# Nanobody edits against an Anaerobacillus phosphoesterase

Target sequence (the phosphoesterase, possibly a single domain of it): MKVLIISDSHGLQEELFQVFQRHEQEVEIIIHCGDSELPKRSFSAYENLLIVKGNCDYDPEFKDEIQTTISGLNIFLVHGHMHNVKTSAVRLSYQAEELGANLVCFGHTHVAVTFQENGVLYVNPGSFRMPRKRFERSYAIVEYEGKTATVMYYDHLGNEISDLKSSFILV

Starting nanobody (VHH) sequence: QVQLQESGGGLVQAGGSLRLSCAASGNTDIIDVMGWYRQAPGKEREFVAGIYETDTHYADSVKGRFTISRDNAKNTVYLQMNSLKPEDTAVYYCAAKDDDDYKLYWGQGTQVTVSS

The predicted pose of the binder on its target:
């Protein structure tokens, strides 16, 4: 099963929806980690979308966080601005442990990164509009099969960013 | 505003080495990542290498042959190109990305020609 993760699109609409359409027959769910800067109604056509509120979002209908289970994978989705993720992942990891999360999807830093801590996989897809530390505007796809999670990153045109690819065993 | 000036291009035999330099000037405090792109005739500009602080990354086609490095005191990045191939022939462009508004800044380019 596959999950698309994108974040920090900061007002892009057509290009964002092109990514959704590119992968919608391939992925079980689309996750947006916040700072879309679009009203929630802009996403009304996408039933398989989970999207949270970031610090630059104004629409009160967005939730601050989402917890869900997809094919046995416990997913915690948050933007990260209230978790001090620019400084460390410590607050986020404590909440992930309390919730029993397997996968934590977050944004805010605009830095594409994947790491595992205490059996929990953390994925930041980077920024779709304003990447930091790298040139690529990016998103990620997590493939979960047989307790193995493979994280693949793509640029805004759908080309793989191969040096960001990683694989992890989830318990 | 940021200005980028490349140097060090030229003609080199296959298997040889060349070192490119890119000096950044102007409002360099806003620079997030610096790096190199290249463009061969009739092809699109493609990523070669990037550096942020000490973190480096490379296109697959140059991994193990090219090394990017940075001299913070001079606001200069270098591309050491070893084991050059005719396929590396291109105009090489220095690039820098602004931390605040994600704009890309480009140098004017320097020609690298690798003869067989």
């Amino acid at each position: 099963m596959k999950v698309l993760i994108i974040s920090d699109s900061h007002g892009l609409q057509e290009e964002l929806f092109q990514v959704f359409q590119r992968h919608e027959q391939e992925v079980e769910i689309i996750i947006h980690c916040g700072d879309s800067e679009l009203p929630k109604r802009s996403f009304s056509a996408y039933e398989n979308l989970l999207i949270v509120k970031g610090n630059c979002d104004y629409d009160p209908e967005f939730k601050d966080e989402i917890q869900t289970t997809i094919s046995g994978l416990n997913i915690f989705l948050v933007h990260g601005h209230m978790h001090n993720v620019k400084t460390s992942a410590v607050r986020l990891s404590y909440q992930a442990e309390e919730l029993g999360a397997n996968l934590v999807c977050f944004g805010h830093t605009h830095v594409a990164v994947t790491f595992q801590e205490n059996g929990v996989l953390y994925v930041n897809p980077g920024s779709f509009r304003m990447p930091r530390k790298r040139f690529e505007r990016s998103y990620a796809i997590v493939e979960y099969e047989g307790k193995t999670a493979t994280v693949m990153y793509y640029d805004h045109l759908g080309n793989e960013i191969s040096d960001l690819k990683s694989s992890f065993i989830l318990v | 505003q940021v200005q980028l000036q490349e140097s060090g291009g030229g003609l080199v035999q296959a298997g040889g080495s060349l070192r490119l330099s890119c000096a950044a000037s102007g409002n360099t405090d806003i620079i997030d990542v610096m790096g190199w792109y290249r463009q061969a005739p009739g092809k699109e500009r493609e990523f070669v290498a990037g550096i942020y602080e000490t973190d480096t990354h490379y296109a697959d086609s140059v991994k193990g042959r090219f090394t990017i490095s940075r001299d913070n005191a001079k606001n200069t990045v270098y591309l050491q190109m070893n084991s050059l191939k005719p396929e590396d022939t291109a105009v090489y462009y220095c690039a820098a990305k602004d931390d605040d508004d994600y704009k890309l800044y480009w140098g004017q380019g320097t020609q690298v020609t690798v003869s067989s």

The site centered on a target loop running from Met130 to Glu136, where the basic residues Arg132, Lys133 and Arg134 preceded the aromatic Phe135. At the start, the nanobody surrounded target Phe135 with Val33 of CDR1, framework residues Tyr37 and Phe47, and Ala95, Lys97 and Leu104 of CDR3. Its Asp99 formed a salt bridge with target Arg132, and its Asp60 hydrogen-bonded to target Ser162 in a nearby helix. Residues are numbered sequentially along each chain, not by an antibody scheme.

All structures, and all judgments of whether binding improved, declined or held steady, came from computation rather than measurement. Each trial edited the working design, the best nanobody up to that point, and was compared with it.

## Trial 1: Val33Leu

Val33Leu, in CDR1, ranked about level with the working design and was not kept. Like valine, leucine lay against target Lys133, Arg134 and Phe135, so the extra carbon reached no new partner. Elsewhere, binder Phe47 gained contact with target Glu136, while binder Asp99 lost its salt bridge to target Arg132.

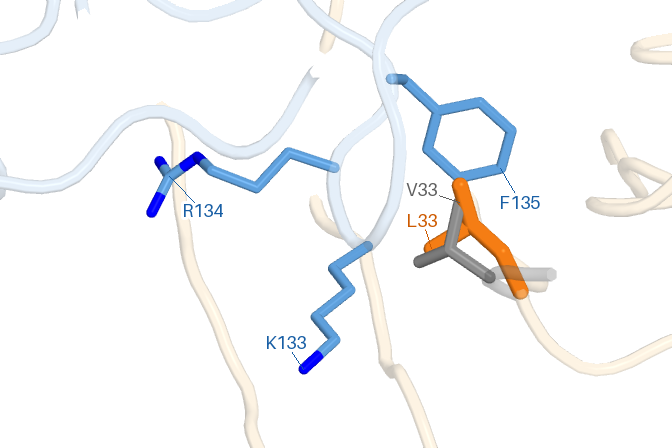
Val33Leu beside target Lys133, Arg134 and Phe135, with the old side chain in gray, the new one in orange and target residues in blue. The close-ups each come from a single predicted structure, whose polar contacts are dashed; the discussion ignores those that don't recur across predictions.

## Trial 2: Thr54Ser

Thr54Ser, in CDR2, left predicted affinity essentially unchanged and was set aside. Neither residue touched the target consistently, so the lost methyl group probably had no role at the interface.

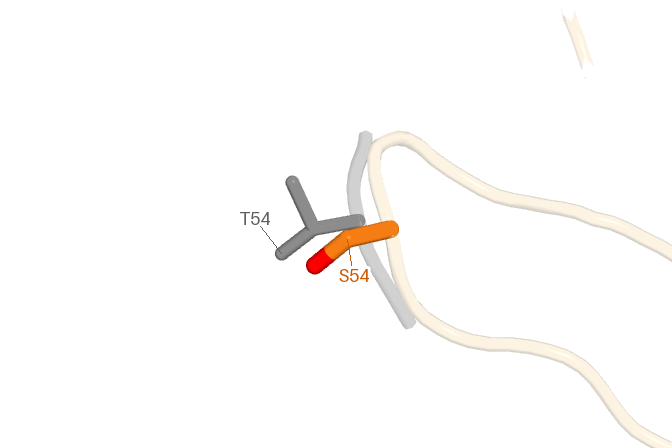
Thr54Ser, with no target residue near enough to be drawn.

## Trial 3: Tyr52Glu

With Tyr52Glu, in CDR2, predicted affinity fell, and tyrosine was retained. Both side chains rested against target Lys133. A carboxylate beside a lysine might seem attractive, but no salt bridge appeared. The contacts did not explain the decline, although partly burying an unpaired charge may have carried a cost.

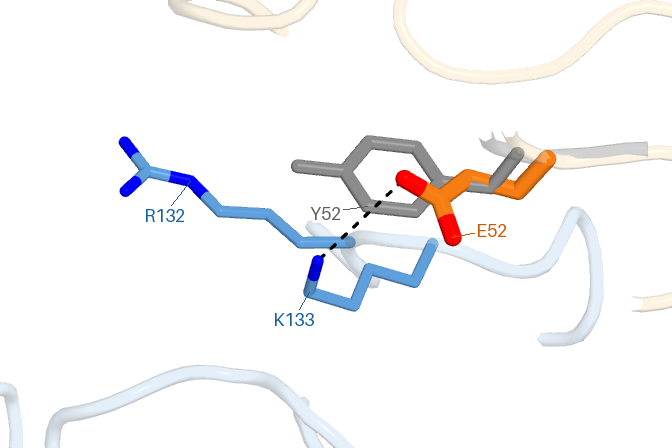
Tyr52Glu with target Arg132 and Lys133.

## Trial 4: Asp98Asn

Asp98Asn, in CDR3, ranked better and gave the new working design. Neither residue made a lasting target contact, but neighboring Asp99 traded its salt bridge with target Arg132 for packing against that residue and a hydrogen bond to the target Lys133 backbone. Binder Asp32 lost its own bond to that backbone, and binder Val33 lost contact with target Arg134. Removing one charge from a run of four aspartates may have let CDR3 settle more favorably.

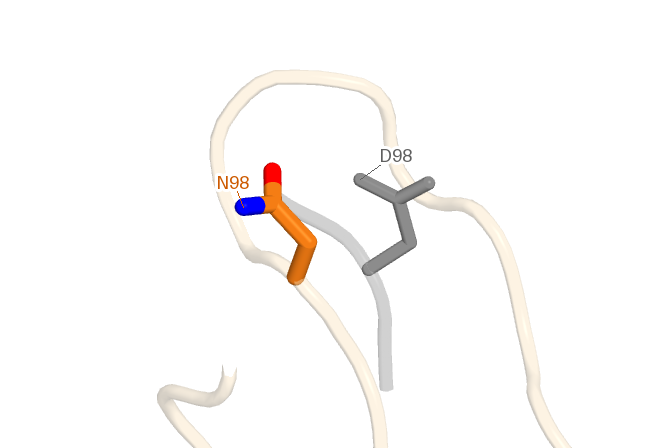
Asp98Asn, with no target residue within drawing range.

## Trial 5: Asp101Ile

Asp101Ile, also in CDR3, scored on a par with the working design and was not adopted. Neither side chain engaged the target steadily, which probably explained the tolerance for so different a chemistry.

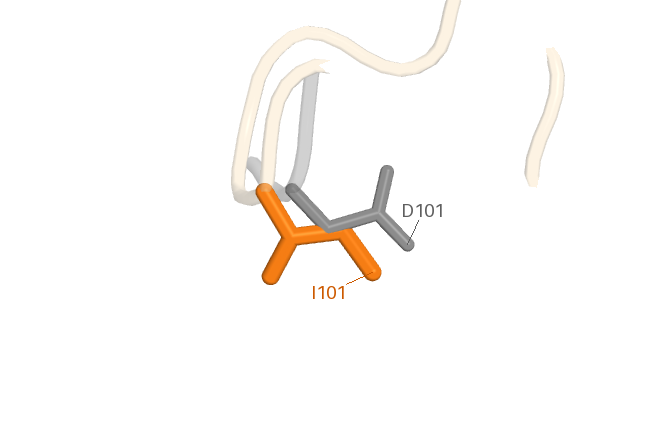
Asp101Ile, shown without target residues because none lies close enough.

## Trial 6: Tyr102Glu

Predicted affinity held roughly steady with Tyr102Glu, in CDR3, and tyrosine stayed. The tyrosine had hydrogen-bonded to target His110 and leaned on target Met130 and Arg132. Glutamate kept the Met130 contact and formed a salt bridge with target Arg129, while binder Lys63 gained a hydrogen bond to target Ser162. The new interactions apparently offset those lost.

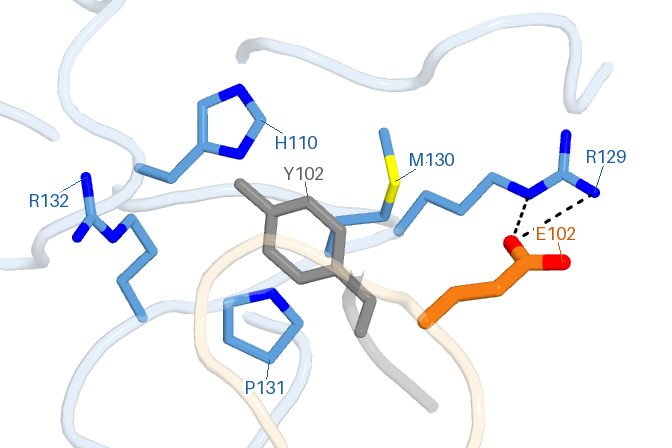
Tyr102Glu among target His110, Arg129, Met130, Pro131 and Arg132.

## Trial 7: Ala95Gly

Ala95Gly, at the base of CDR3, was inferior by the score and was discarded. Alanine had packed against target Phe135, whereas glycine only grazed it. Deleting the methyl group probably left a gap beside the ring and may have loosened the backbone. A new salt bridge between binder Lys63 and target Asp163 did not make up the difference.

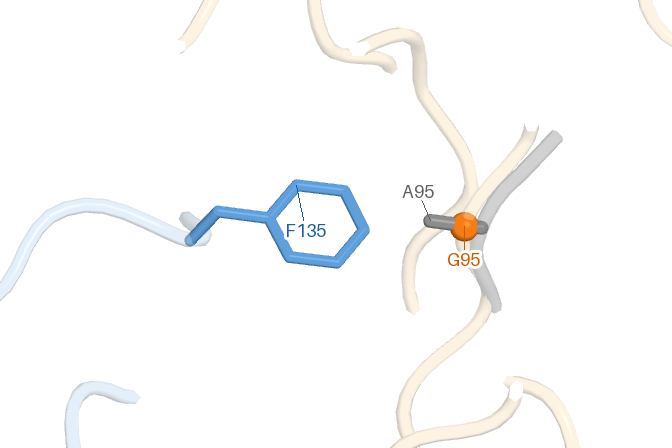
Ala95Gly next to target Phe135.

## Trial 8: Gly35Tyr

Gly35Tyr, in CDR1, ranked far worse and was dropped. Glycine had made only slight contact with target Phe135, and the variant could not be placed reliably on the target. The absence of a side chain here probably left room for the target's ring, space that tyrosine would have filled.

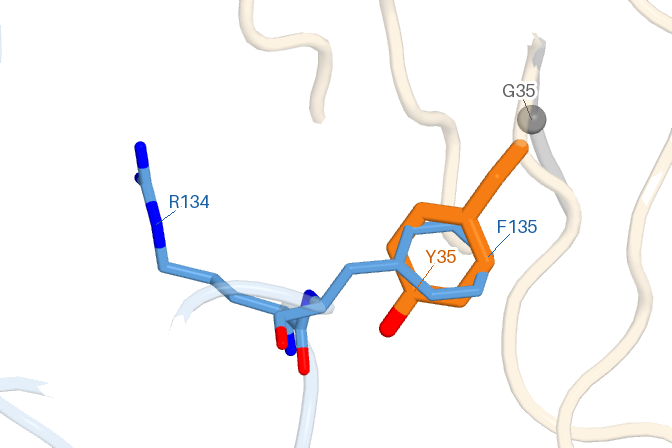
Gly35Tyr laid onto the earlier design's pose, with target Arg134 and Phe135.

## Trial 9: Tyr58Val

Predicted affinity rose with Tyr58Val, in CDR2, and the edit was carried forward. Tyrosine had no persistent target contact, and valine merely brushed target Asp163. The adjacent binder His57, however, gained a hydrogen bond to target Arg134. The benefit was plausibly indirect, with the smaller, β-branched residue adjusting how its neighbor was presented.

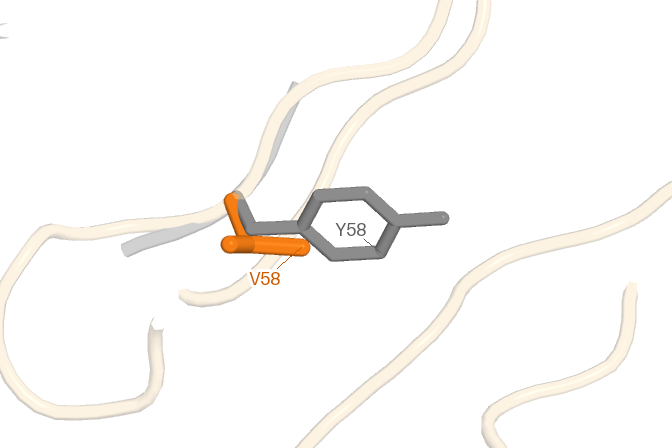
Tyr58Val, with no target residue close enough to appear.

## Trial 10: Met34Ile

Met34Ile, in CDR1, scored below the working design and was not retained. Both residues were only marginally in contact with target Phe135. Binder Asp32 and Val33 gained contacts along the basic stretch of the target loop, but binder His57 lost a hydrogen bond to target Glu136, and binder Asp99 lost packing and a backbone hydrogen bond with target Arg132. Position 34 usually faces the nanobody core, so branching there may have shifted the surrounding loops.

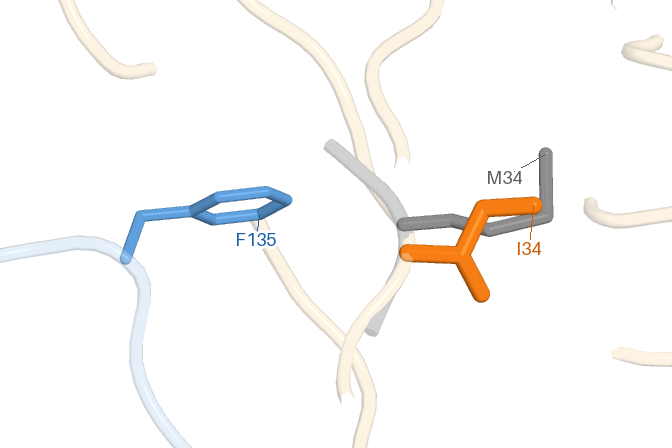
Met34Ile near target Phe135.

## Trial 11: Val33Leu

Val33Leu, repeated on the updated working design, again ranked about the same and was left out. Valine now touched only target Lys133 and Phe135, and leucine added Arg134. Binder Asp60 also gained a hydrogen bond to the target Ser162 backbone. These additions brought no clear predicted advantage.

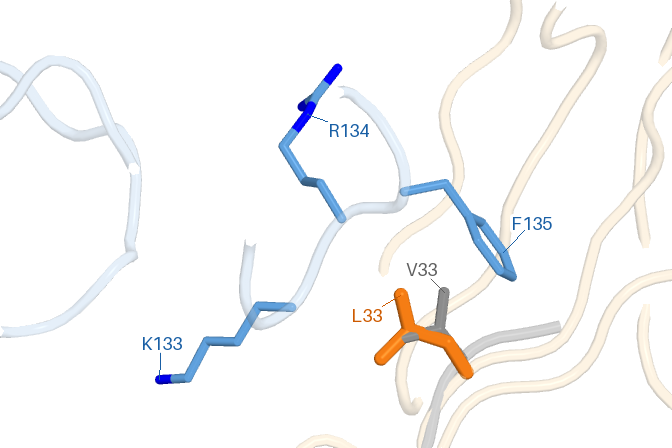
Val33Leu alongside target Lys133, Arg134 and Phe135.

## Trial 12: Val33Leu, Tyr52Ala and Asp101Ile

Together, Val33Leu, Tyr52Ala and Asp101Ile were superior by the score, and all three entered the working design. Leu33 again reached target Arg134, Ala52 gave up the tyrosine's contact with target Lys133, and Ile101 stayed clear of the target. In the framework, Glu44 came to rest against target Leu157, and Asp60 and Lys63 gained hydrogen bonds to target Ser162. Binder His57 lost its bond to target Glu136, and binder Tyr102 its contact with target Arg132.

No single edit could be credited, since Tyr52Ala was never tested alone and the other two had been neutral individually. The result did suggest that the decline with Tyr52Glu had more to do with introducing glutamate than with removing the ring.

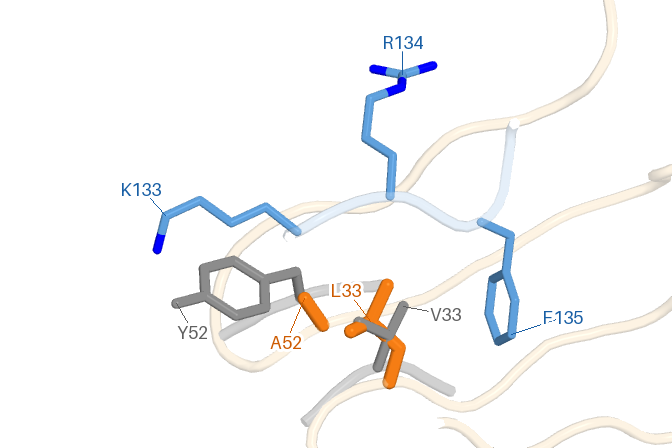
Val33Leu and Tyr52Ala with target Lys133, Arg134 and Phe135.

## Trial 13: His57Trp

His57Trp, in CDR2, scored above the working design and replaced it. Histidine had packed against and hydrogen-bonded to target Arg134. Tryptophan preserved the packing, extended it to target Phe135 and hydrogen-bonded to target Glu136 instead. The indole probably suited this spot because it combined a broad face for the arginine and phenylalanine with an NH donor for the glutamate. Binder Lys97 also gained a hydrogen bond to the target Arg134 backbone, and binder Tyr102 regained contact with target Arg132.

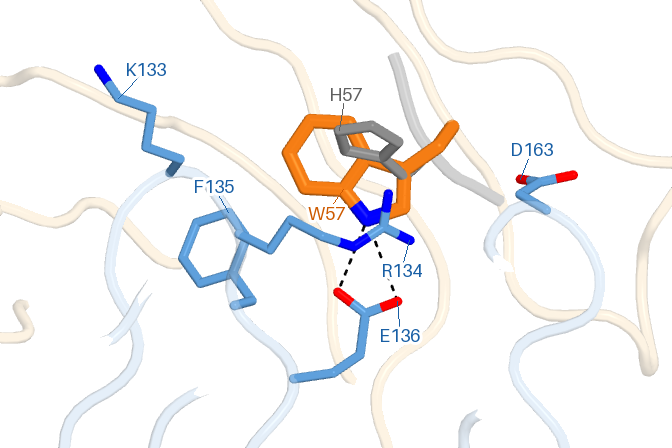
His57Trp with target Lys133, Arg134, Phe135, Glu136 and Asp163.

## Trial 14: Asp99Leu

Predicted affinity fell sharply with Asp99Leu, in CDR3, so aspartate remained. It had lain against target Arg132 and hydrogen-bonded to the target Lys133 backbone, whereas the leucine variant yielded no dependable binding pose. Leucine's side chain can neither accept a hydrogen bond nor complement a positive charge, which likely made it a poor match for this basic stretch.

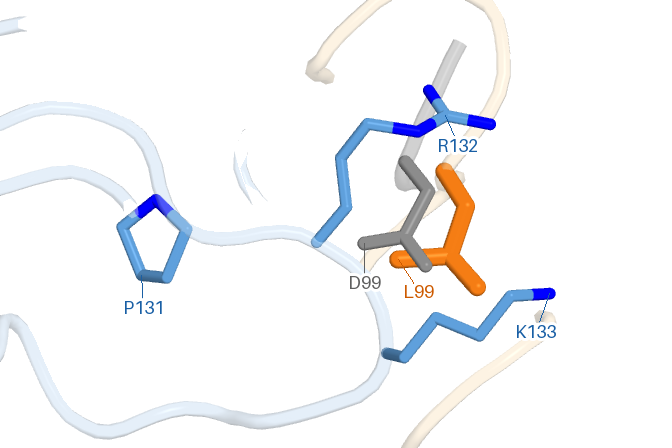
Asp99Leu superimposed on the earlier design's pose, with target Pro131, Arg132 and Lys133.

## Trial 15: Tyr102Phe

Tyr102Phe, in CDR3, ranked much like the working design and was not taken up. Tyrosine had hydrogen-bonded to target His110 and contacted His110, Met130 and Arg132, while phenylalanine sat against target Arg129 and Met130. Together with Tyr102Glu, this suggested that the His110 bond was dispensable. All three side chains shared the Met130 contact.

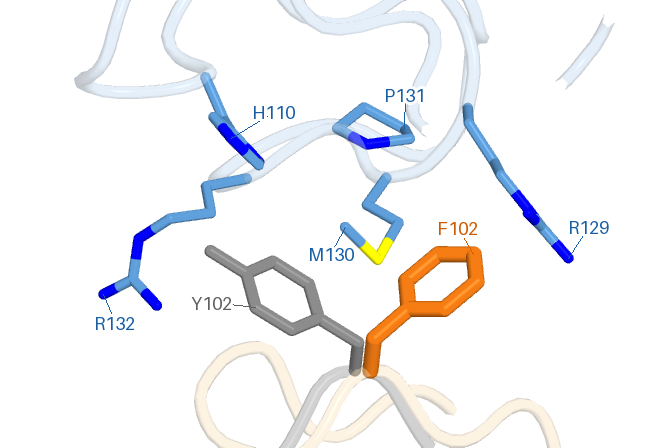
Tyr102Phe amid target His110, Arg129, Met130, Pro131 and Arg132.

## The final design

The best design overall came from trial 13 and carried Val33Leu, Tyr52Ala, His57Trp, Tyr58Val, Asp98Asn and Asp101Ile. It ranked far better than the starting nanobody, and its interface was predicted with confidence.

Final sequence: QVQLQESGGGLVQAGGSLRLSCAASGNTDIIDLMGWYRQAPGKEREFVAGIAETDTWVADSVKGRFTISRDNAKNTVYLQMNSLKPEDTAVYYCAAKNDDIYKLYWGQGTQVTVSS

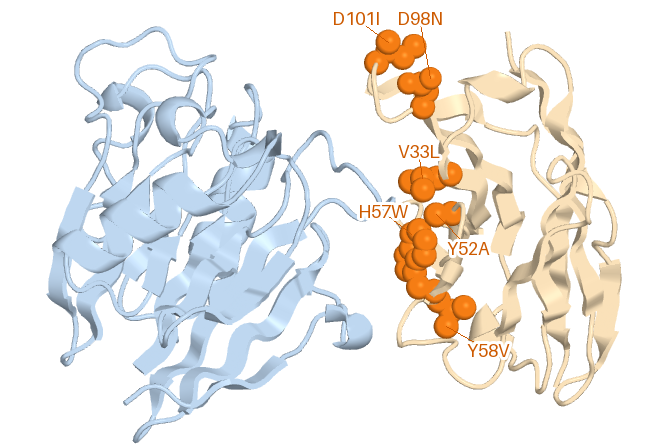
The final complex, with the target in pale blue, the nanobody in pale orange and side chains that differ from the start as orange spheres.

## What the predictions favored

The predictions favored a close-fitting, largely nonpolar pocket for target Phe135, lined by binder Leu33, Tyr37, Phe47, Trp57, Ala95, Lys97 and Leu104. Alanine was preferred to glycine at binder position 95, glycine to tyrosine at 35, and tryptophan to histidine at 57, where the indole also reached target Arg134 and Glu136.

The target's basic stretch was met by polar CDR3 residues: Asp99 and Lys97 bonded to its backbone, and Asp100 formed a salt bridge with target Arg132. Framework residues Asp60 and Lys63 added contacts around target Ser162 and Asp163, although their importance went untested. Just outside the interface, binder Asn98 and Val58 were favored, probably through effects on their neighbors, while positions 54, 101 and 102 tolerated the substitutions tried.

The changes to avoid in the binder, by these predictions, were above all bulk at position 35 and a hydrophobic replacement for Asp99, followed by glycine at 95, glutamate at 52 and isoleucine at 34.